The target is a DUF306 domain-containing protein from Helicobacter.

Target sequence: MKQIILGTILGIAMLLAGCSSKNPNTKEMAQDSIHQTLQSKQEWKIHSFKLNNATEILTFEKEYPFFIGFKEKGVFGTFGCNNFFGSYDLNNDKLKISNTGMTRKMCEPRIMELESKLTENALNNENRVEVLNDGKILIFRNDFYLLIQ

Starting binder: MKVEELVKKLTDVKVYPPIKKKDEKEFEKKARKLAKEILETKEPGEPLTADNITARFYLSKDELRIRFILQVDGEVEGILEMKAKLE

The two are predicted to dock like this:
Amino acid sequence: MKQIILGTILGIAMLLAGCSSKNPNTKEMAQDSIHQTLQSKQEWKIHSFKLNNATEILTFEKEYPFFIGFKEKGVFGTFGCNNFFGSYDLNNDKLKISNTGMTRKMCEPRIMELESKLTENALNNENRVEVLNDGKILIFRNDFYLLIQ
Amino acid sequence: MKVEELVKKLTDVKVYPPIKKKDEKEFEKKARKLAKEILETKEPGEPLTADNITARFYLSKDELRIRFILQVDGEVEGILEMKAKLE
Repeated sequence: MKQIILGTILGIAMLLAGCSSKNPNTKEMAQDSIHQTLQSKQEWKIHSFKLNNATEILTFEKEYPFFIGFKEKGVFGTFGCNNFFGSYDLNNDKLKISNTGMTRKMCEPRIMELESKLTENALNNENRVEVLNDGKILIFRNDFYLLIQ
Repeated sequence: MKVEELVKKLTDVKVYPPIKKKDEKEFEKKARKLAKEILETKEPGEPLTADNITARFYLSKDELRIRFILQVDGEVEGILEMKAKLE
């Protein structure tokens, strides 16, 4: 009993310090979990995107950052070259990104082409969003599929 | 309403990159089987995974939607949606 009580007290103290992280396995995560999942990471690295049947894999890119983050009602990130920021709204599985701004650096033409495709399809649009079983998030519309991790 | 009747009312709404027509037919067949299972065993938004397909359903006031996502080697190879009106 003494050993169990001490372990329980330490476990409770550790659980209280990390209480926000313990709730991801509840029904709340299954219901409104898209929003909580989007905000569960500071940055979501772009795994890949598909546009008009052409796939770009970005997990191997090491020189240019490809990520998107969601915080409060703000969205931010980098699609290779320039930093972007904007607003987002989530209604069920509908993710609307709007009011975006972007820096204006020049980078390699290939990187700027990737940036342009991602910007045109992911930002200032309404996309659908799904949390996948492997922990990736799918953001998609028509012929555009974006996987983030 | 019984799940079998609701499944019969489902119509296909596909949102996917092109896949081979043969593979599409197989995907649709598996999706129909999973539609019955998810409606019987899961809550809205709760995932059901079978093989390389992840499914979820969503309810609104007048509509049921079920989305099936096919993944191969970590990539999304197809998305299929089904709908039924609720009244």

All structures and outcomes here are computed predictions, and none has been measured.

The first trial swaps binder residues Tyr58→Phe/Gln71→Lys. Tyr58 hydrogen-bonds to target Glu130, while Gln71 rests on target Leu132 and hydrogen-bonds to Asp134. The variant ranks far lower than the start, which remains the running best. It cannot be placed reliably on the target, so the loss of those bonds is only a possible cause.

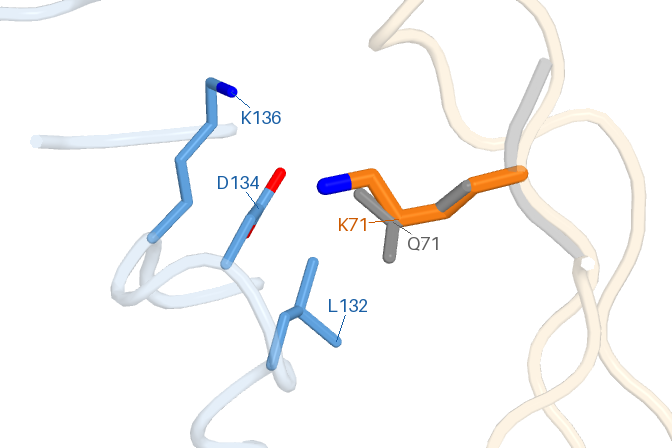
Gln71→Lys near target Leu132, Asp134 and Lys136, with the old side chain gray, the new one orange and target residues blue. These views use one predicted model apiece and draw its polar contacts as dashes; only those that persist from model to model count as bonds in the text.

Trial 2 makes Pro17→Ile/Arg56→Lys. Pro17 touches target Tyr145, and Arg56 forms a salt bridge with target Glu130 and a hydrogen bond to the Val131 backbone. The pair is computed to be highly favorable and becomes the running best. In a shifted pose, Lys56 keeps both polar links, and Ile17 reaches target Lys50, Asp143, Phe144 and Tyr145. Binder Tyr16 now lies against target Phe140 and Arg141 and bonds backbone to backbone with Asp143. Isoleucine suits a strand better than proline and offers more nonpolar surface, which may explain the gain, although neither swap is tested alone.

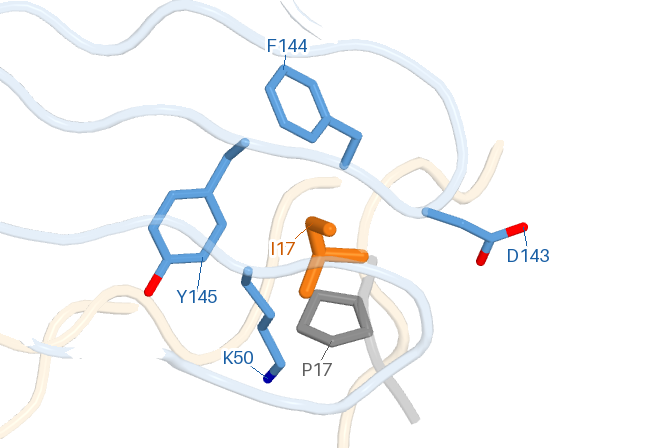
Pro17→Ile with target Lys50, Asp143, Phe144 and Tyr145.

Trial 3, Val3→Leu/Leu39→Ile, alters two helix residues with no lasting target contact. It is predicted to be tolerated, without gain, and is not kept. The pose moves, but both conservative replacements stay out of the interface.

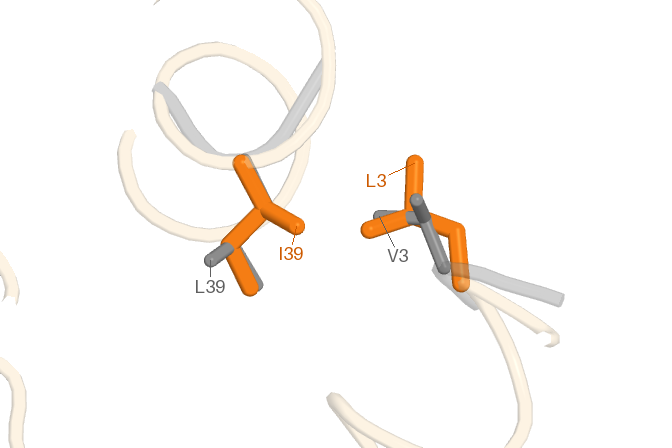
Val3→Leu/Leu39→Ile, with no target residue near enough to draw.

In trial 4, Tyr16→Glu/Glu40→Asp replaces the ring lying on target Phe140 and Arg141, along with a noncontacting helix residue. The result is expected to be a much weaker binder. Glu16 forms a salt bridge with target Arg128 but leaves Arg141, and binder Ile17 slips off target Lys50 and Phe144. A charge pair apparently cannot substitute for the ring's packing.

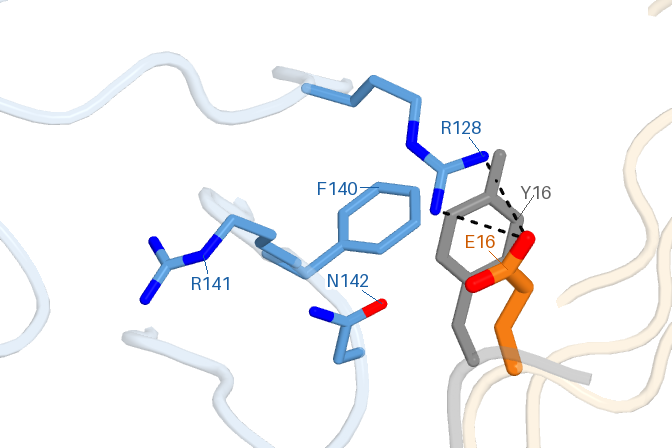
Tyr16→Glu with target Arg128, Phe140, Arg141 and Asn142.

Trial 5 introduces Leu59→Lys/Glu77→Leu at strand positions that make no consistent target contact. It ranks higher, and both swaps are carried forward. Lys59 only grazes target Thr26 and Leu77 stays clear, but the pose adjusts and binder Arg67 gains a hydrogen bond to the backbone of target Val129. The benefit is probably indirect.

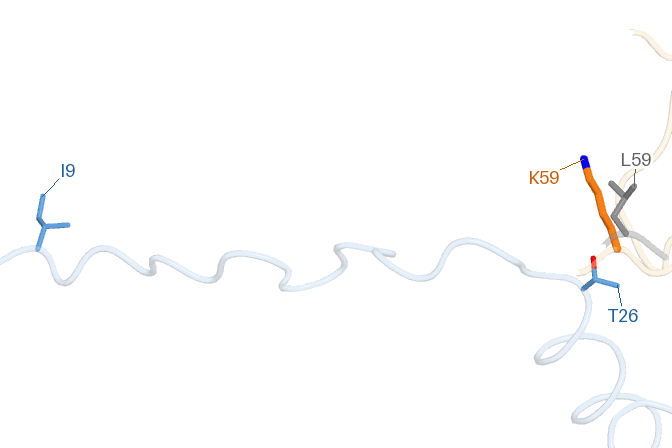
Leu59→Lys with target Ile9 and Thr26.

Trial 6 is Tyr16→Phe/Phe57→Leu. Tyr16 here touches target Phe140, Arg141 and Asn142, while Phe57 has no regular partner on the target. The ranking is essentially unchanged, and the running best stands. Phe16 contacts target Arg128, Phe140 and Arg141 and preserves the backbone bond to Asp143, suggesting that the hydroxyl is dispensable in this setting.

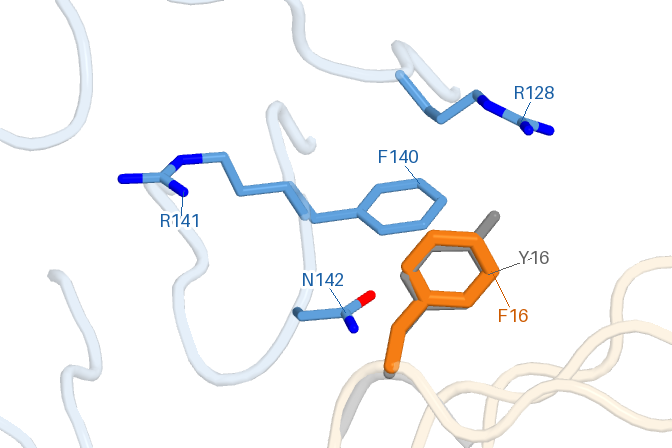
Tyr16→Phe with target Arg128, Phe140, Arg141 and Asn142.

Trial 7 makes Ile17→Val/Arg67→Phe. Ile17 covers target Asp143, Phe144 and Tyr145, and Arg67 pairs with target Asp93 and Glu130. The combination is predicted to be severely damaging. Val17 reaches only target Tyr145, Phe67 lies on target Arg128 and Phe140 with no salt bridges, and binder Tyr16 loses its backbone bond. Both the shorter side chain and the missing charge may contribute.

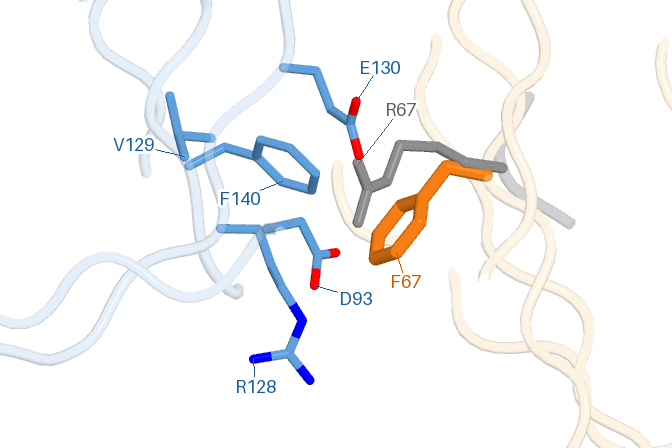
Arg67→Phe with target Asp93, Arg128, Val129, Glu130 and Phe140.

Trial 8, Lys56→Leu/Arg67→Lys, changes residues that pair with target Glu130 and bond to the target backbone at Val131 and Val129, respectively. It is computed to be unfavorable. Lys67 retains the salt bridges but not the backbone bond, and Leu56 merely leans on Glu130. The lost polar contacts are a likely cost.

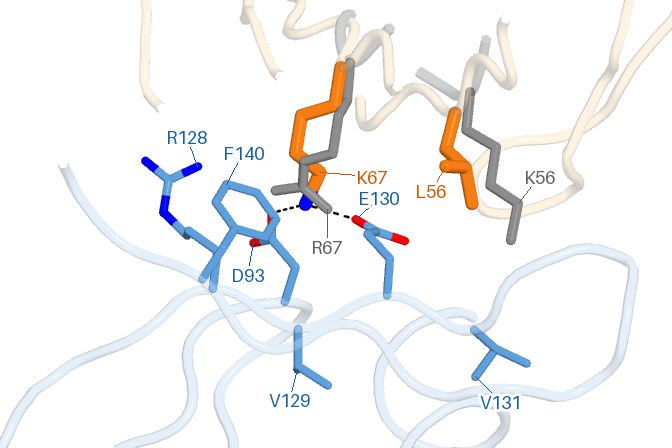
Lys56→Leu/Arg67→Lys with target Asp93, Val129, Glu130 and Val131.

Trial 9 tests Lys14→Gln/Ile79→Met. Lys14 brushes target Asn142, and Ile79 sits on target Leu138 and Phe140. This variant ranks far lower. Gln14 hydrogen-bonds to Asn142 and Met79 keeps the same hydrophobic partners, but the pose shifts, parting binder Tyr16 and Ile17 from target Asp143. The new bond seems poor compensation for loosening that strand.

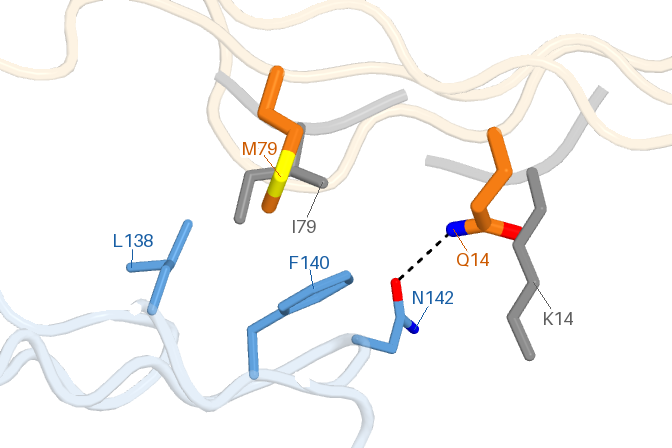
Lys14→Gln/Ile79→Met with target Leu138, Phe140 and Asn142.

In trial 10, Tyr16→Val/Arg65→Tyr replaces the ring on target Phe140 and an arginine that pairs with target Asp93 near the like-charged Arg128. A weaker binder is expected. Val16 keeps the backbone bond and much of the packing, but Tyr65 only skims target Arg128, and binder Ile69 and Val76 leave target Leu138. The missing salt bridge, the thinner packing or both could be responsible.

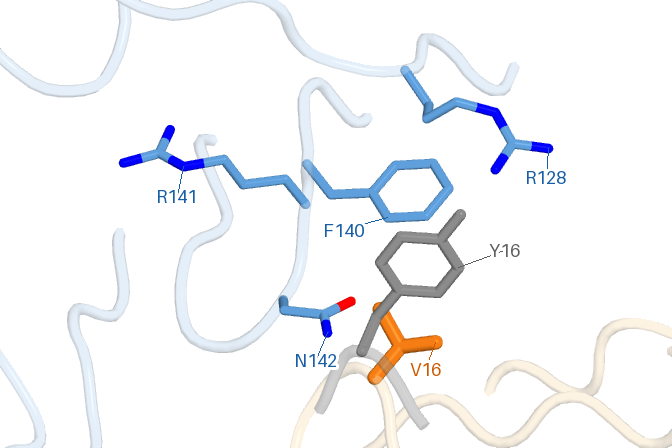
Tyr16→Val with target Arg128, Phe140, Arg141 and Asn142.

Trial 11 makes Lys56→Tyr/Tyr58→Arg. Lys56 engages target Glu130 and the Val131 backbone, while Tyr58 now touches target Ala30. The pair is predicted to be advantageous and becomes the running best. Tyr56 spreads over target Glu130, Leu132 and Asn133 and hydrogen-bonds to the Asn133 backbone, while binder Arg58 and Arg65 take up salt bridges to Glu130. The ring plausibly adds packing while its neighbors keep that acid paired.

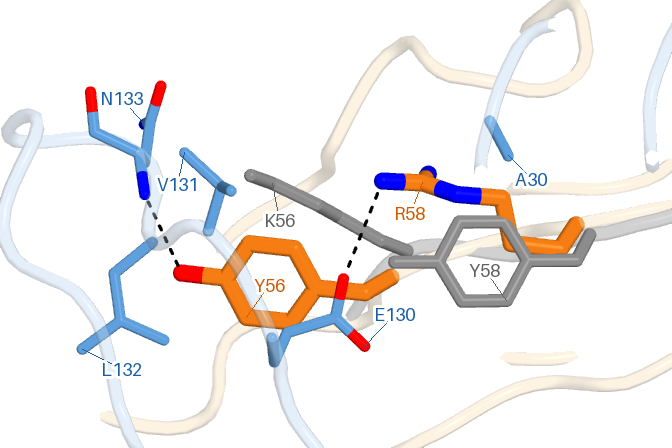
Lys56→Tyr/Tyr58→Arg with target Ala30, Glu130, Val131, Leu132 and Asn133.

Trial 12 is Glu75→Asp/Val76→Glu. Glu75 hydrogen-bonds to target Thr55, and Val76 meets target Tyr145 through packing and a backbone hydrogen bond. The swaps are computed to be strongly unfavorable. No dependable pose emerges, but the shorter aspartate may not reach Thr55, and a charge may sit poorly against Tyr145.

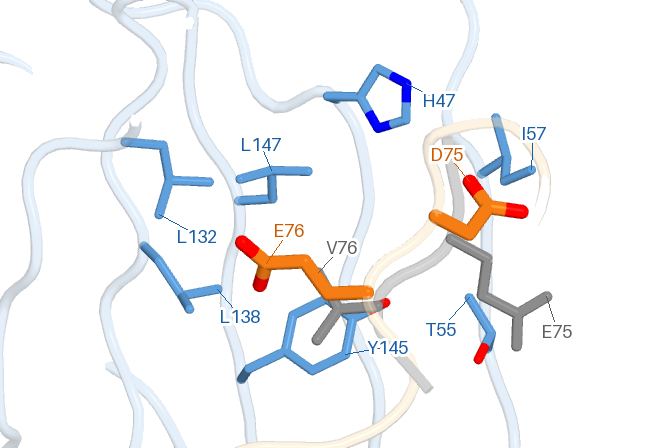
Glu75→Asp/Val76→Glu near target Thr55, Leu138, Tyr145 and Leu147.

Trial 13, Tyr16→Phe/Pro47→Tyr, alters the ring on target Arg128, Phe140 and Arg141 and a loop proline against target Asn133. It ranks far below the running best. The binder moves, Phe16 loses steady contact, and Tyr47 only brushes target Ser20. Since Phe16 is tolerated in trial 6, the loop swap is the likelier cause, though the surrounding sequence differs.

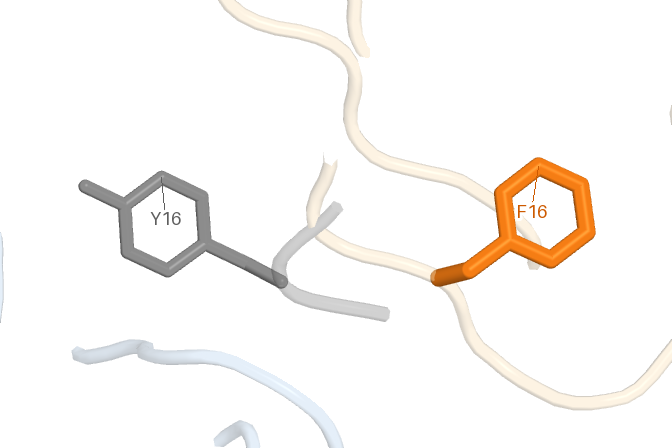
Tyr16→Phe, with no target residue near enough to draw.

Trial 14 applies Tyr16→Ala/Lys59→Asp to the same ring and to the lysine grazing target Thr26. The predicted damage is large. Ala16 makes only glancing contact with target Asn142, as does Asp59 with target Gln31, and binder Arg65 and Glu75 release target Glu130 and Thr55. Alanine is probably too small to hold the strand in place, and the charge reversal may add to the loss.

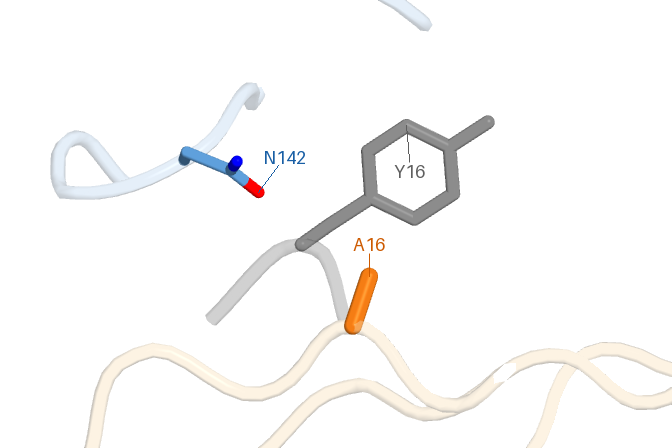
Tyr16→Ala with target Asn142.

In trial 15, Thr49→His/Ser60→Leu changes residues that lightly touch target Asn133 and Lys27. The effect is computed to be neutral, and neither swap is kept. His49 finds no stable partner and Leu60 scarcely reaches target Asn92, so both positions appear peripheral.

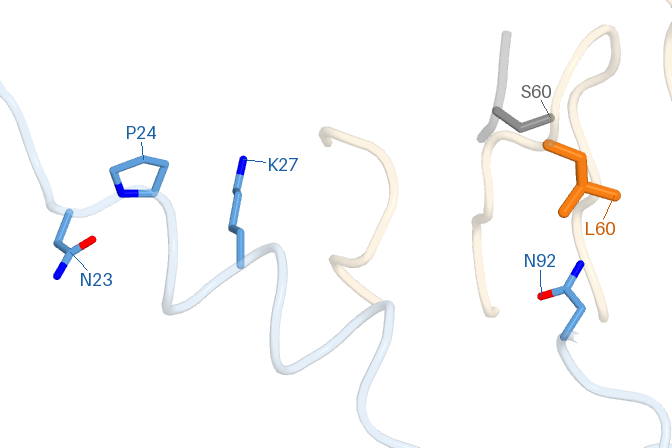
Ser60→Leu with target Asn23, Pro24, Lys27 and Asn92.

Trial 16 makes Arg58→Glu/Leu86→Gln. Arg58 pairs with target Glu130, while Leu86 lies in a loop outside the interface. The variant ranks about level with the running best, which stays. Glu58 has no steady contact, so this salt bridge seems expendable, perhaps because binder Arg65 and Arg67 already serve the same acid.

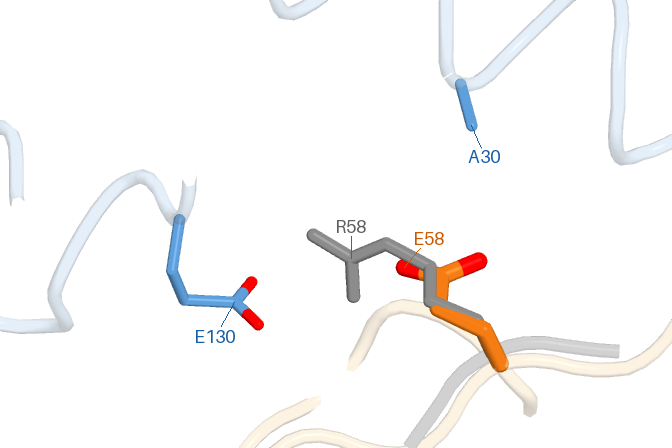
Arg58→Glu with target Ala30 and Glu130.

Trial 17, Tyr16→Phe/Lys59→Pro, revisits the ring on target Phe140 and the lysine beside target Thr26. It is expected to give a weaker binder. Phe16 keeps the tyrosine's contacts, but the pose shifts, and binder Arg65 loses target Glu130 and approaches the like-charged Arg128. Proline, which lacks a backbone amide hydrogen, may distort its strand.

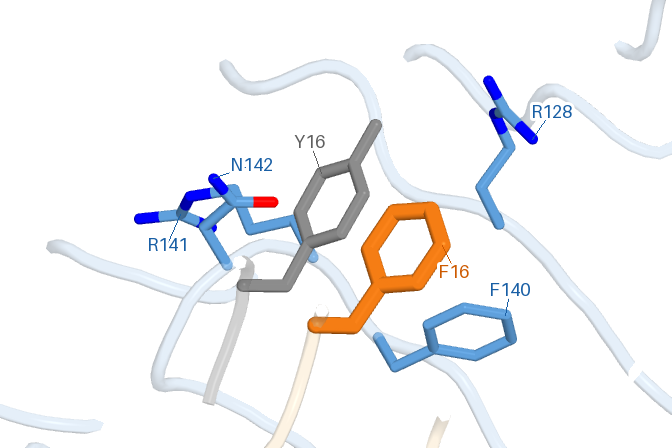
Tyr16→Phe beside target Arg128, Phe140, Arg141 and Asn142.

Trial 18 tests Ile17→Pro/Lys59→Arg. Ile17 spans target Lys50 and Asp143 through Tyr145, and Lys59 just reaches target Thr26. The design ranks lower. Arg59 settles onto Thr26, but Pro17 only skims target Lys50 and Asn53, and binder Tyr16 loses target Phe140 and the backbone bond to Asp143. This mirrors trial 2 and supports a role for isoleucine in seating the strand.

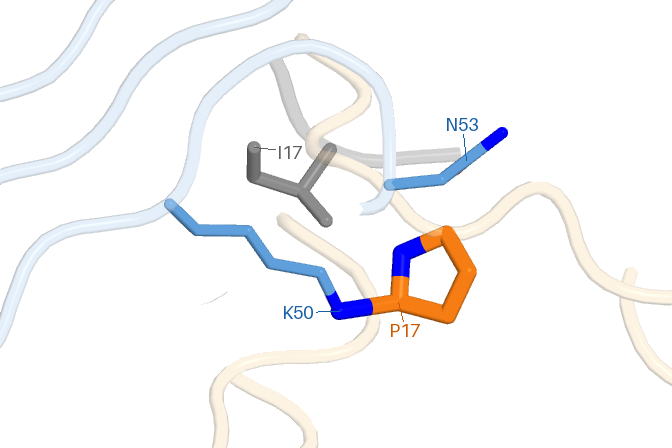
Ile17→Pro with target Lys50 and Asn53.

Trial 19 makes Tyr56→Arg/Val76→Leu. Tyr56 covers target Glu130, Leu132 and Asn133, and Val76 rests on target Tyr145. The pair is computed to be very unfavorable. Leu76 keeps that contact and adds target Leu138. Arg56 hydrogen-bonds to Asn133 and pairs with Glu130, but the ring's packing is gone, and binder Arg58 and Arg65 lose their bridges to that acid. Lost packing and crowded positive charges may be responsible, though a cost from leucine cannot be excluded.

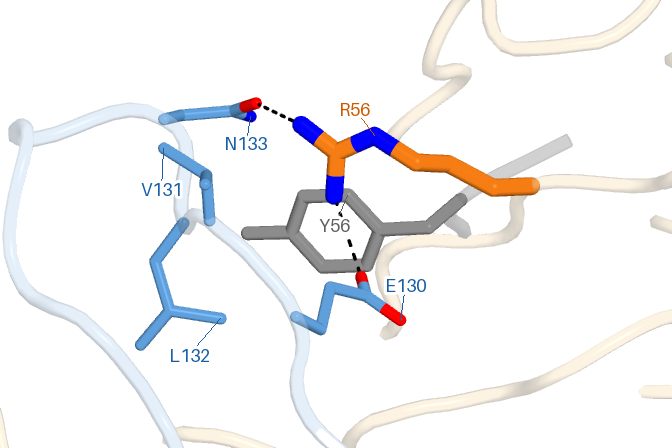
Tyr56→Arg with target Glu130, Val131, Leu132 and Asn133.

The overall best design comes from trial 11 and differs from the start by Pro17→Ile/Arg56→Tyr/Tyr58→Arg/Leu59→Lys/Glu77→Leu. It ranks far higher than the start, and its interface is predicted with confidence.

Final binder: MKVEELVKKLTDVKVYIPIKKKDEKEFEKKARKLAKEILETKEPGEPLTADNITAYFRKSKDELRIRFILQVDGEVLGILEMKAKLE

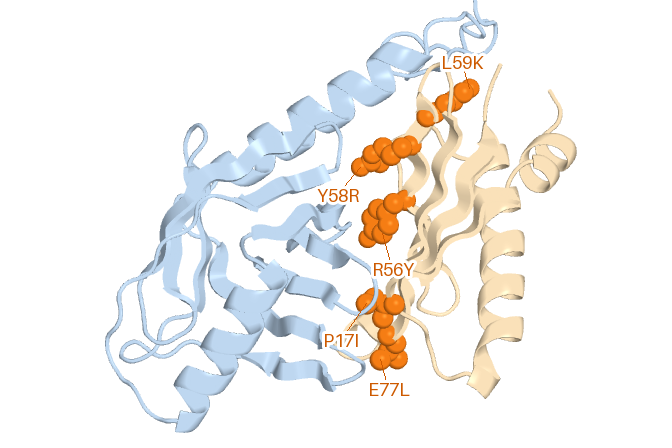
The final complex, with the target pale blue, the binder pale orange and side chains that differ from the start as orange spheres.

Against this target, the predictions favor an aromatic ring at binder position 16 and isoleucine at 17, which together cover target Phe140, Arg141 and Asp143 through Tyr145 and make a backbone bond to Asp143. They favor tyrosine at binder position 56, across target Glu130, Leu132 and Asn133, and arginines at binder positions 65 and 67, facing target Asp93 and Glu130. A further positive charge at 58 appears optional. The binder's aliphatic Ile69, Val76 and Ile79 suit the target's patch of Leu138, Phe140 and Tyr145, while binder Pro47 and Glu75 meet target Asn133 and Thr55.

Because the swaps come in pairs, individual effects remain inferences. The predictions disfavor binders with small or acidic residues at 16, proline or valine at 17, leucine or arginine at 56, aromatic rings at 47, 65 or 67, proline or aspartate at 59, or an acid at 76. They also weigh against gaining a polar contact at the expense of the packing and backbone bond made by binder residues 16 and 17.